Mutating a minibinder against a Lacticaseibacillus Nudix hydrolase domain

A tyrosine stands out from a strand of the target, a Nudix hydrolase domain-containing protein from Lacticaseibacillus, with its ring facing a 64-residue minibinder. We have no binding measurements, and every structure and outcome here comes from computational prediction.

The target sequence is: MLVLQFYHGRLIWVHNVKRKWELTGGKLEPGETVIQAAVRESYEESGAIVEPSAISSLGYYVLPTGHVTAVVQAEVLCLEAIPATSETDDRRLLFAPLPDAEQSFHDHIYRQIFQHIGWPHE

The starting binder sequence is: MAREVREEPSDAERREVAEAARRAAERYGVRVVGAINFRYPDGSRVVVVKDDDDEFYRYYFPPR

Co-folded model of the target and the binder:
Amino acid sequence: MLVLQFYHGRLIWVHNVKRKWELTGGKLEPGETVIQAAVRESYEESGAIVEPSAISSLGYYVLPTGHVTAVVQAEVLCLEAIPATSETDDRRLLFAPLPDAEQSFHDHIYRQIFQHIGWPHE
Amino acid sequence: MAREVREEPSDAERREVAEAARRAAERYGVRVVGAINFRYPDGSRVVVVKDDDDEFYRYYFPPR
Repeated sequence: MLVLQFYHGRLIWVHNVKRKWELTGGKLEPGETVIQAAVRESYEESGAIVEPSAISSLGYYVLPTGHVTAVVQAEVLCLEAIPATSETDDRRLLFAPLPDAEQSFHDHIYRQIFQHIGWPHE
Repeated sequence: MAREVREEPSDAERREVAEAARRAAERYGVRVVGAINFRYPDGSRVVVVKDDDDEFYRYYFPPR
């Protein structure tokens, strides 16, 4: 799943230790729902506390490999430190997307999601 | 319904993605390499089809 985390109108970007800047996401654990995964990954990757009731579905995307990624949007309740065991080592809260060159992925899927939700300037 | 978060696409959603990909391939002669299905609160969907040259094509599906 992929989660767009908003805190006071700013989108949370995370820096992956092996890549660059990206949005929070990951695979579901066995028996885990998309909502549960979004809550867990929000804390683990960005230190963001998200209540299940503040998560809404935007849809999903599929790549040629056949993998399906659920896309959700979340309103963040509060921020804590990123866990020391995280795959990410930094976060940024922004009113606009990072330049493409600073991002981990260059398939332009984020841009289509931003167009769908009307961000920035929501 | 607006609170439902799907883990997998429904059969109807899979058919919409396949239909959008087919329309894009026929109309533009492109190779489709991915798709995004967006859900709206009114029950409508927009399928965004991606080709192998990073171009995107949008197809609207009305509420049921």

That tyrosine is the target's Tyr60. The binder's first strand pairs with the strand that carries it, while other binder side chains meet a neighboring target loop and helix, from Asp107 to His116. Each design makes one mutation in the template, the best binder so far, and is compared with it.

We begin with Arg3Leu, in the binder's N-terminal loop, where the arginine has no lasting hold on the target. The design ranks about level with the template, which stays. Leucine rests against the target's Ser57, but a small polar residue probably offers it little to bury.

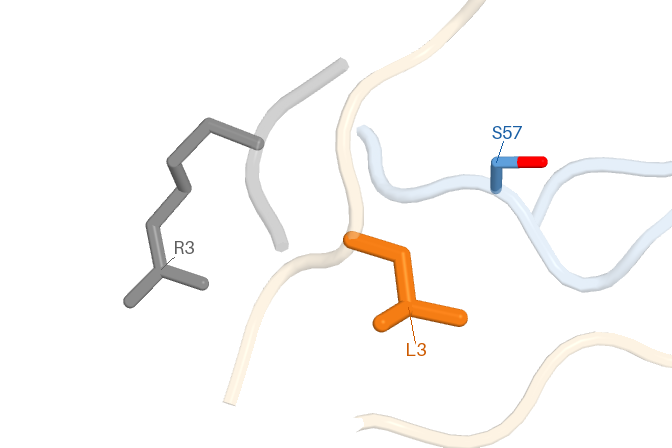
Arg3Leu near the target's Ser57, with the old binder overlaid on the new pose, the old side chain in gray, the new one in orange and target residues in blue. Each close-up shows one of several predicted models, with close polar atoms joined by dashes; the text follows the consensus of the predictions, so the two can differ.

Phe56Met replaces a ring on the binder's third strand that lies against the target's His108 and Gln112. This design ranks worse and is set aside. The model cannot place it with confidence, so there are no new contacts to interpret, though a flexible chain may be a poor substitute for a flat ring.

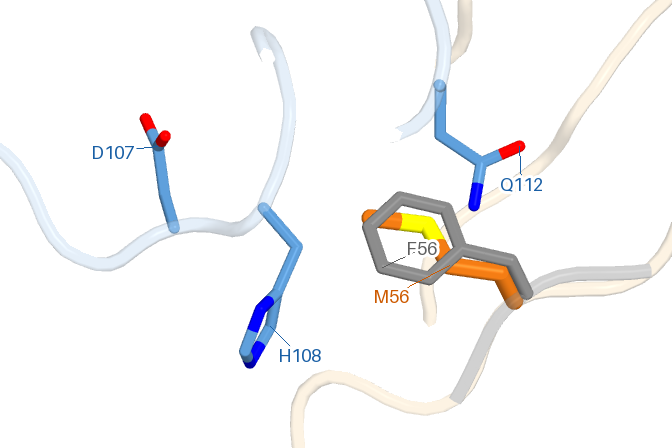
Phe56Met with the target's Asp107, His108 and Gln112.

In the binder's N-terminal loop, Glu7 touches the target's Thr33 and Val34 and hydrogen bonds to the Val34 backbone. Glu7Asp leaves the predicted stability essentially unchanged and is not kept. The shorter acid loses Thr33 but retains both the contact and the bond with Val34, which may be all this position needs.

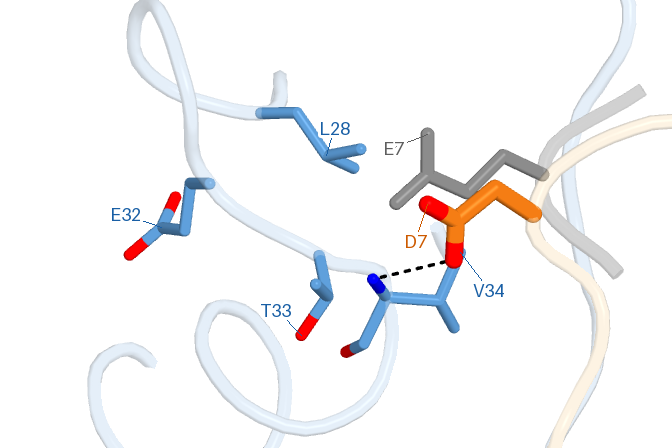
Glu7Asp with the target's Leu28, Glu32, Thr33 and Val34.

Asn37Leu changes a first-strand residue that pairs with the backbone of the target's Tyr60 and also leans against that residue. The mutation is predicted to stabilize the complex greatly, and this design becomes the template. Leucine keeps both interactions, and the binder's Ile36 now reaches the target's Ile109. A hydrocarbon probably suits the tyrosine ring better than an amide, which is costly to take out of water. Leucine also tends to favor strands more than asparagine does.

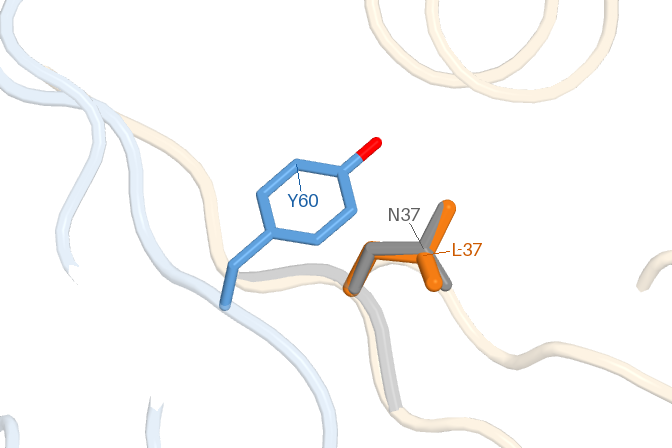
Asn37Leu beside the target's Tyr60.

Phe56Gln puts an amide in place of the binder ring that meets the target's His108 and Gln112. The design ranks far worse and is dropped. Glutamine touches and hydrogen bonds to Gln112 but loses His108. New hydrogen bonds also form from the binder's Glu13, Lys50 and Asp54, although Lys50 no longer nestles against the target's Asp107. Added polar bonds apparently cannot repay the loss of the ring's broad surface.

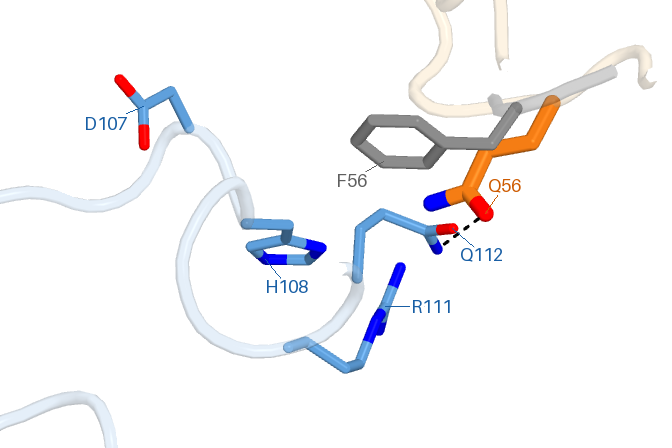
Phe56Gln with the target's Asp107, His108, Arg111 and Gln112.

In the template, the binder's loop residue Arg6 uses its backbone to hydrogen bond to the target's Ser57. With Arg6Lys the ranking hardly moves, and the template stays. Lysine makes the same bond, as expected for an interaction that does not involve the side chain.

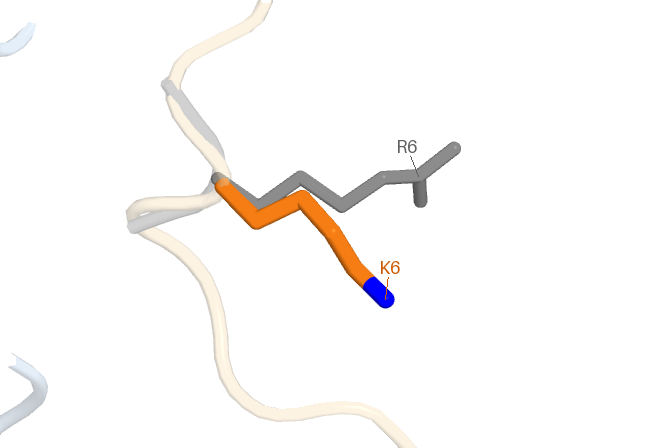
Arg6Lys, with no target residue near enough to be drawn.

Asp54Asn removes a charge from the binder's third strand, where the aspartate sits against the target's His108. Ranking better, this design takes over as the template. Asparagine keeps His108, adds contact with the target's Asp107 and hydrogen bonds to the backbone of the target's His106. An amide can donate a hydrogen bond where a carboxylate cannot, and losing the negative charge probably eases the approach to Asp107.

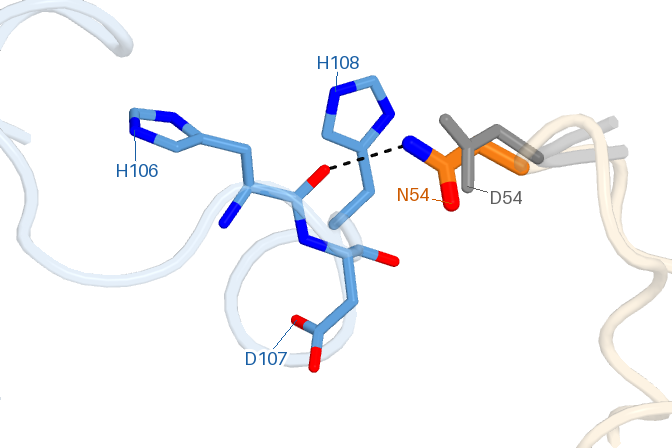
Asp54Asn with the target's His106, Asp107 and His108.

On the binder's second strand, Lys50 lies along the target's Asp107. Lys50Gly is predicted to destabilize the complex severely, so lysine stays. Glycine makes no sustained contact, and the binder's Asn54 loses Asp107 too. The likely cost is a missing side chain and positive charge beside an acid, perhaps compounded by a looser strand.

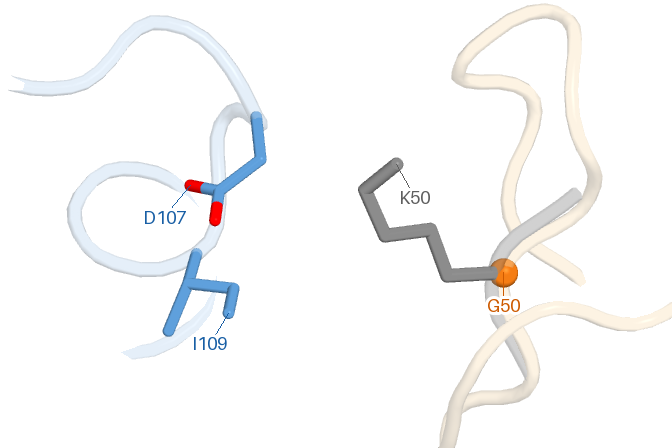
Lys50Gly with the target's Asp107 and Ile109.

Ile36Leu alters a first-strand side chain tucked against the target's Tyr61, Ile109 and Gln112. It ranks much the same as the template and is not adopted. Leucine reaches the same residues, suggesting that this hydrophobic spot accepts either branching pattern at the same volume.

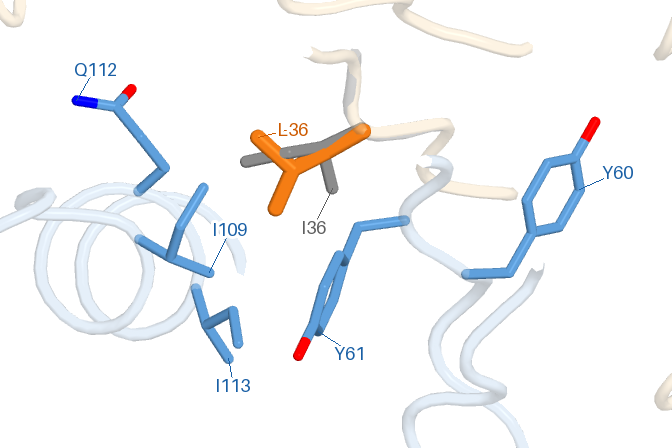
Ile36Leu among the target's Tyr60, Tyr61, Ile109, Gln112 and Ile113.

Phe56Leu offers a branched hydrocarbon instead of the binder ring beside the target's His108 and Gln112. The result is a far worse ranking, and phenylalanine remains. Leucine holds only Gln112. The binder's Glu13, Ile36 and Lys50 also lose contact with the target's Tyr60, Gln112 and Asp107, respectively. Taken with methionine and glutamine, this suggests that the position depends on the ring's size and flatness, beyond simple hydrophobicity.

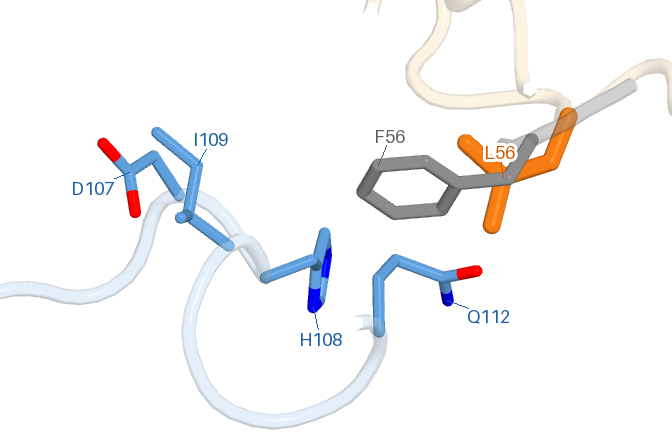
Phe56Leu with the target's Asp107, His108, Ile109 and Gln112.

Leu37Gln returns an amide to the binder position that pairs with and leans against the target's Tyr60. The mutation is predicted to destabilize the complex and is discarded. Glutamine keeps those interactions and even adds a hydrogen bond to Tyr60, while the binder's Glu13 loses touch with that residue. Both amides tried here trail leucine, which points to a preference for a nonpolar side chain.

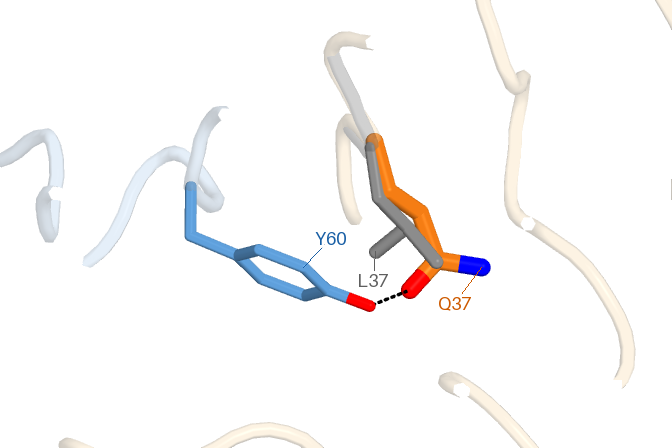
Leu37Gln beside the target's Tyr60.

The binder's loop residue Pro9 rests on the target's Tyr60 and Val68. Pro9Ser makes no appreciable difference to the ranking, so proline is retained. Serine touches only Tyr60, but the binder's Val5 picks up Val68, while its Glu7 slips off the target's Val34. The loop seems able to trade one contact for another.

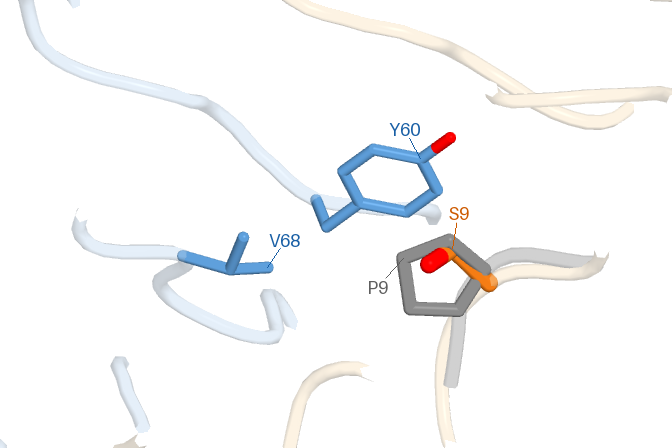
Pro9Ser with the target's Tyr60 and Val68.

Ile36Val trims a carbon from the binder side chain that meets the target's Tyr61, Ile109 and Gln112. This design ranks worse, and the template is unchanged. Valine reaches only Tyr61. Since leucine was tolerated, what seems to matter is enough length to bridge from the target's strand to its helix.

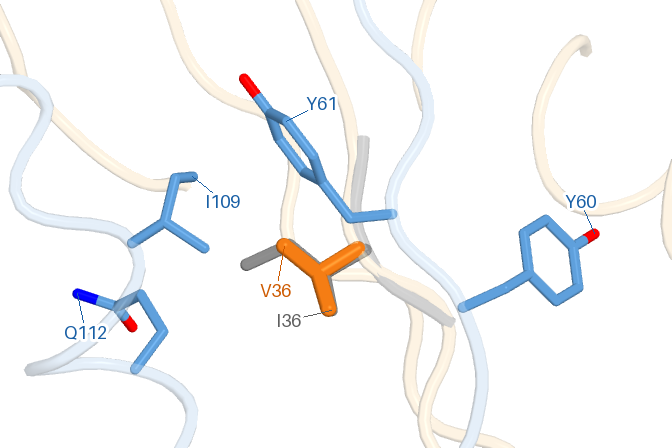
Ile36Val with the target's Tyr60, Tyr61, Ile109 and Gln112.

Val33Trp enlarges a residue on the binder's first strand that only grazes the target's Leu63 and Pro64. Predicted stability is about the same, and valine stays. Tryptophan spreads over both residues and extends to the target's Asp107 and Ile109. The contacts do not explain why so much added surface brings no gain.

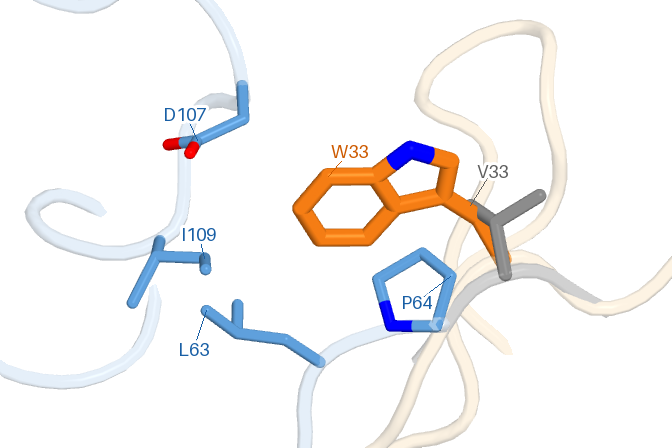
Val33Trp with the target's Leu63, Pro64, Asp107 and Ile109.

Farther along that binder strand, Tyr40 lies against the target's His116 and hydrogen bonds to it. Tyr40Leu is predicted to stabilize the complex and gives us a new template. Leucine keeps the contact without the bond, and the binder's Phe38 loses touch with the target's Gln112. The bond is evidently dispensable. A compact nonpolar group may sit more easily here, but the contacts alone do not account for the gain.

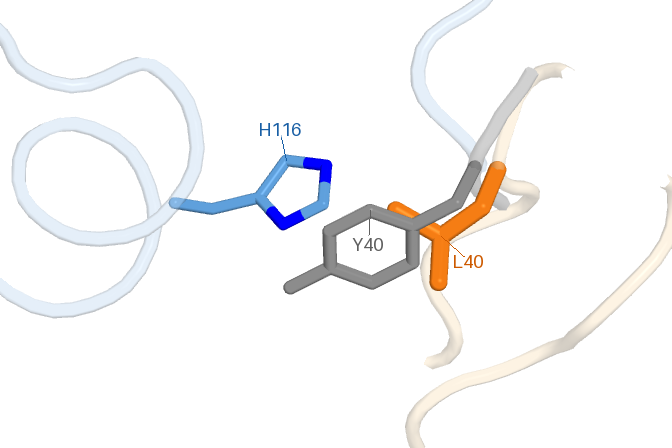
Tyr40Leu beside the target's His116.

Lys50Arg preserves the binder's positive charge where lysine lies along the target's Asp107. The design ranks far below the template and is not carried forward. Arginine merely brushes Asp107 and the target's Ile109, although the binder's Val17 gains contact with the target's Tyr60. With glycine also faring badly, the position seems to need the fit of lysine's slender chain, since charge alone is not enough.

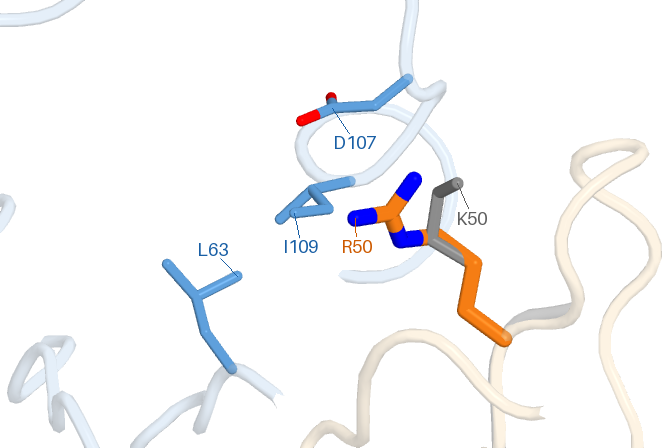
Lys50Arg with the target's Leu63, Asp107 and Ile109.

Phe38Asn exchanges a first-strand ring, seated against the target's Ile113 and His116, for a small amide. A large destabilization of the complex is predicted, so phenylalanine stays. The model finds no reliable placement for this binder. The ring plausibly serves as a hydrophobic anchor on the target's helix, a role asparagine is too short and polar to fill.

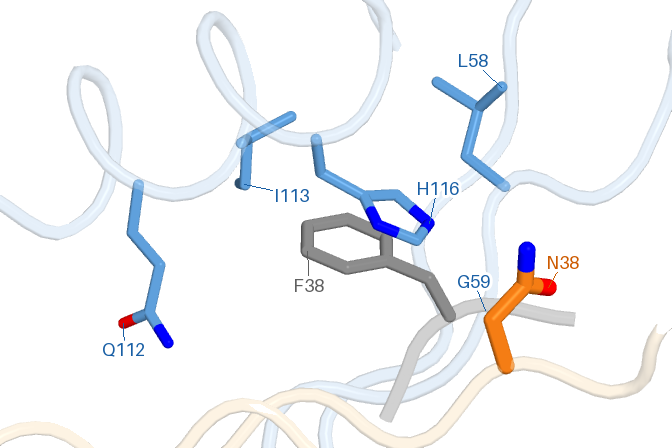
Phe38Asn with the target's Leu58, Gly59, Gln112, Ile113 and His116.

Next door, the binder's Arg39 pairs with the backbone of the target's Leu58, hydrogen bonds to its Ser57 and touches its Tyr60. Arg39Leu ranks better and becomes the template. Leucine keeps only the backbone pairing, and the binder's Leu37 no longer leans on Tyr60. Meanwhile the binder's N-terminal loop gains ground: Val5 meets the target's Val34, Glu7 meets its Leu28, and the Arg6 backbone bonds to its Tyr60. Removing the long, charged side chain may let that loop settle, making the benefit indirect.

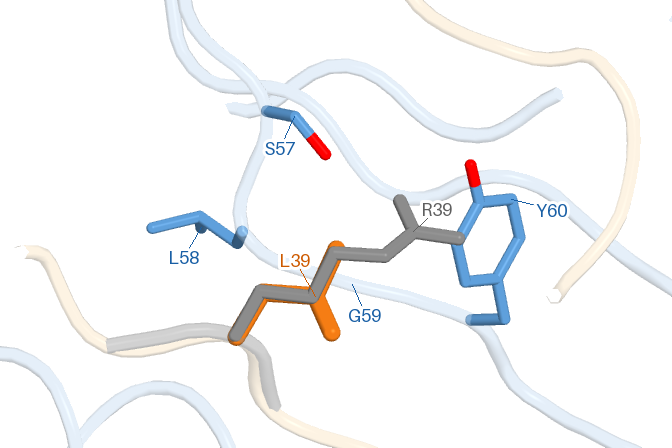
Arg39Leu with the target's Ser57, Leu58, Gly59 and Tyr60.

Arg3Leu is now tried in this template, where the binder's arginine skims the target's Ile35 and Ser56. The ranking is essentially unchanged, and arginine stays. Leucine touches the target's Ser57 and pairs with its backbone. The binder's Val5 gains the target's Ile55 and Ser56, while its Glu7 swaps the target's Leu28 for Thr33. Once more the loop appears to rearrange without a net benefit.

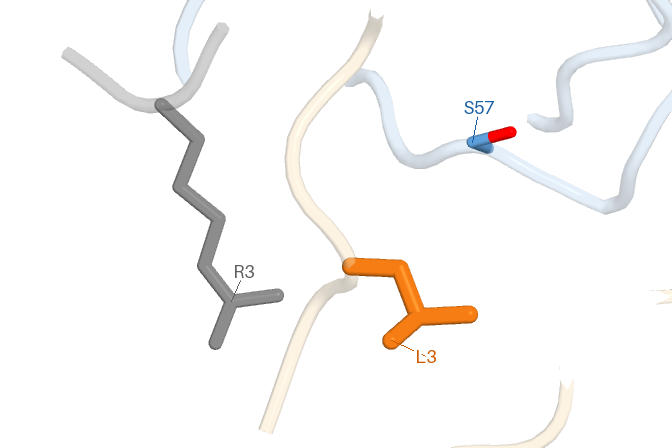
Arg3Leu near the target's Ser57, with the old binder overlaid on the new pose.

The best design overall carries Asn37Leu, Arg39Leu, Tyr40Leu and Asp54Asn. It ranks far better than the starting binder, and its interface is predicted with confidence.

Its sequence is: MAREVREEPSDAERREVAEAARRAAERYGVRVVGAILFLLPDGSRVVVVKDDDNEFYRYYFPPR

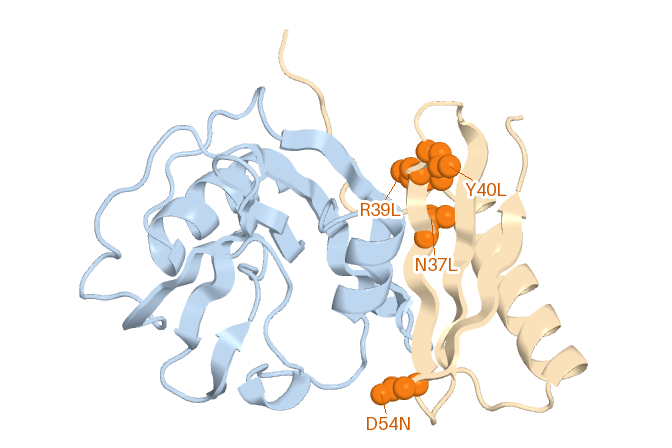
The whole final complex, with the target in pale blue, the binder in pale orange and the side chains that differ from the start as orange spheres.

For this target, the predictions favor a binder strand whose backbone at positions 35, 37 and 39 pairs with the target's Val62, Tyr60 and Leu58. Leucine is preferred over the polar residues tried at binder positions 37, 39 and 40, even at the price of side-chain hydrogen bonds. Facing the target's helix, binder position 36 needs the reach of isoleucine or leucine toward Ile109 and Gln112, and position 38 does best with phenylalanine against Ile113 and His116.

Around the target's His106, Asp107 and His108, the predictions favor lysine at binder position 50, a neutral amide at 54 and phenylalanine at 56. The binder's Val48 and Arg58 also meet the target's helix but were never varied. The mutations to avoid are those that shorten position 36, put an amide at 37, remove the ring at 38 or 56, or exchange Lys50 for glycine or arginine. The substitutions tried at binder positions 3, 6, 7, 9 and 33 are tolerated but bring no predicted advantage.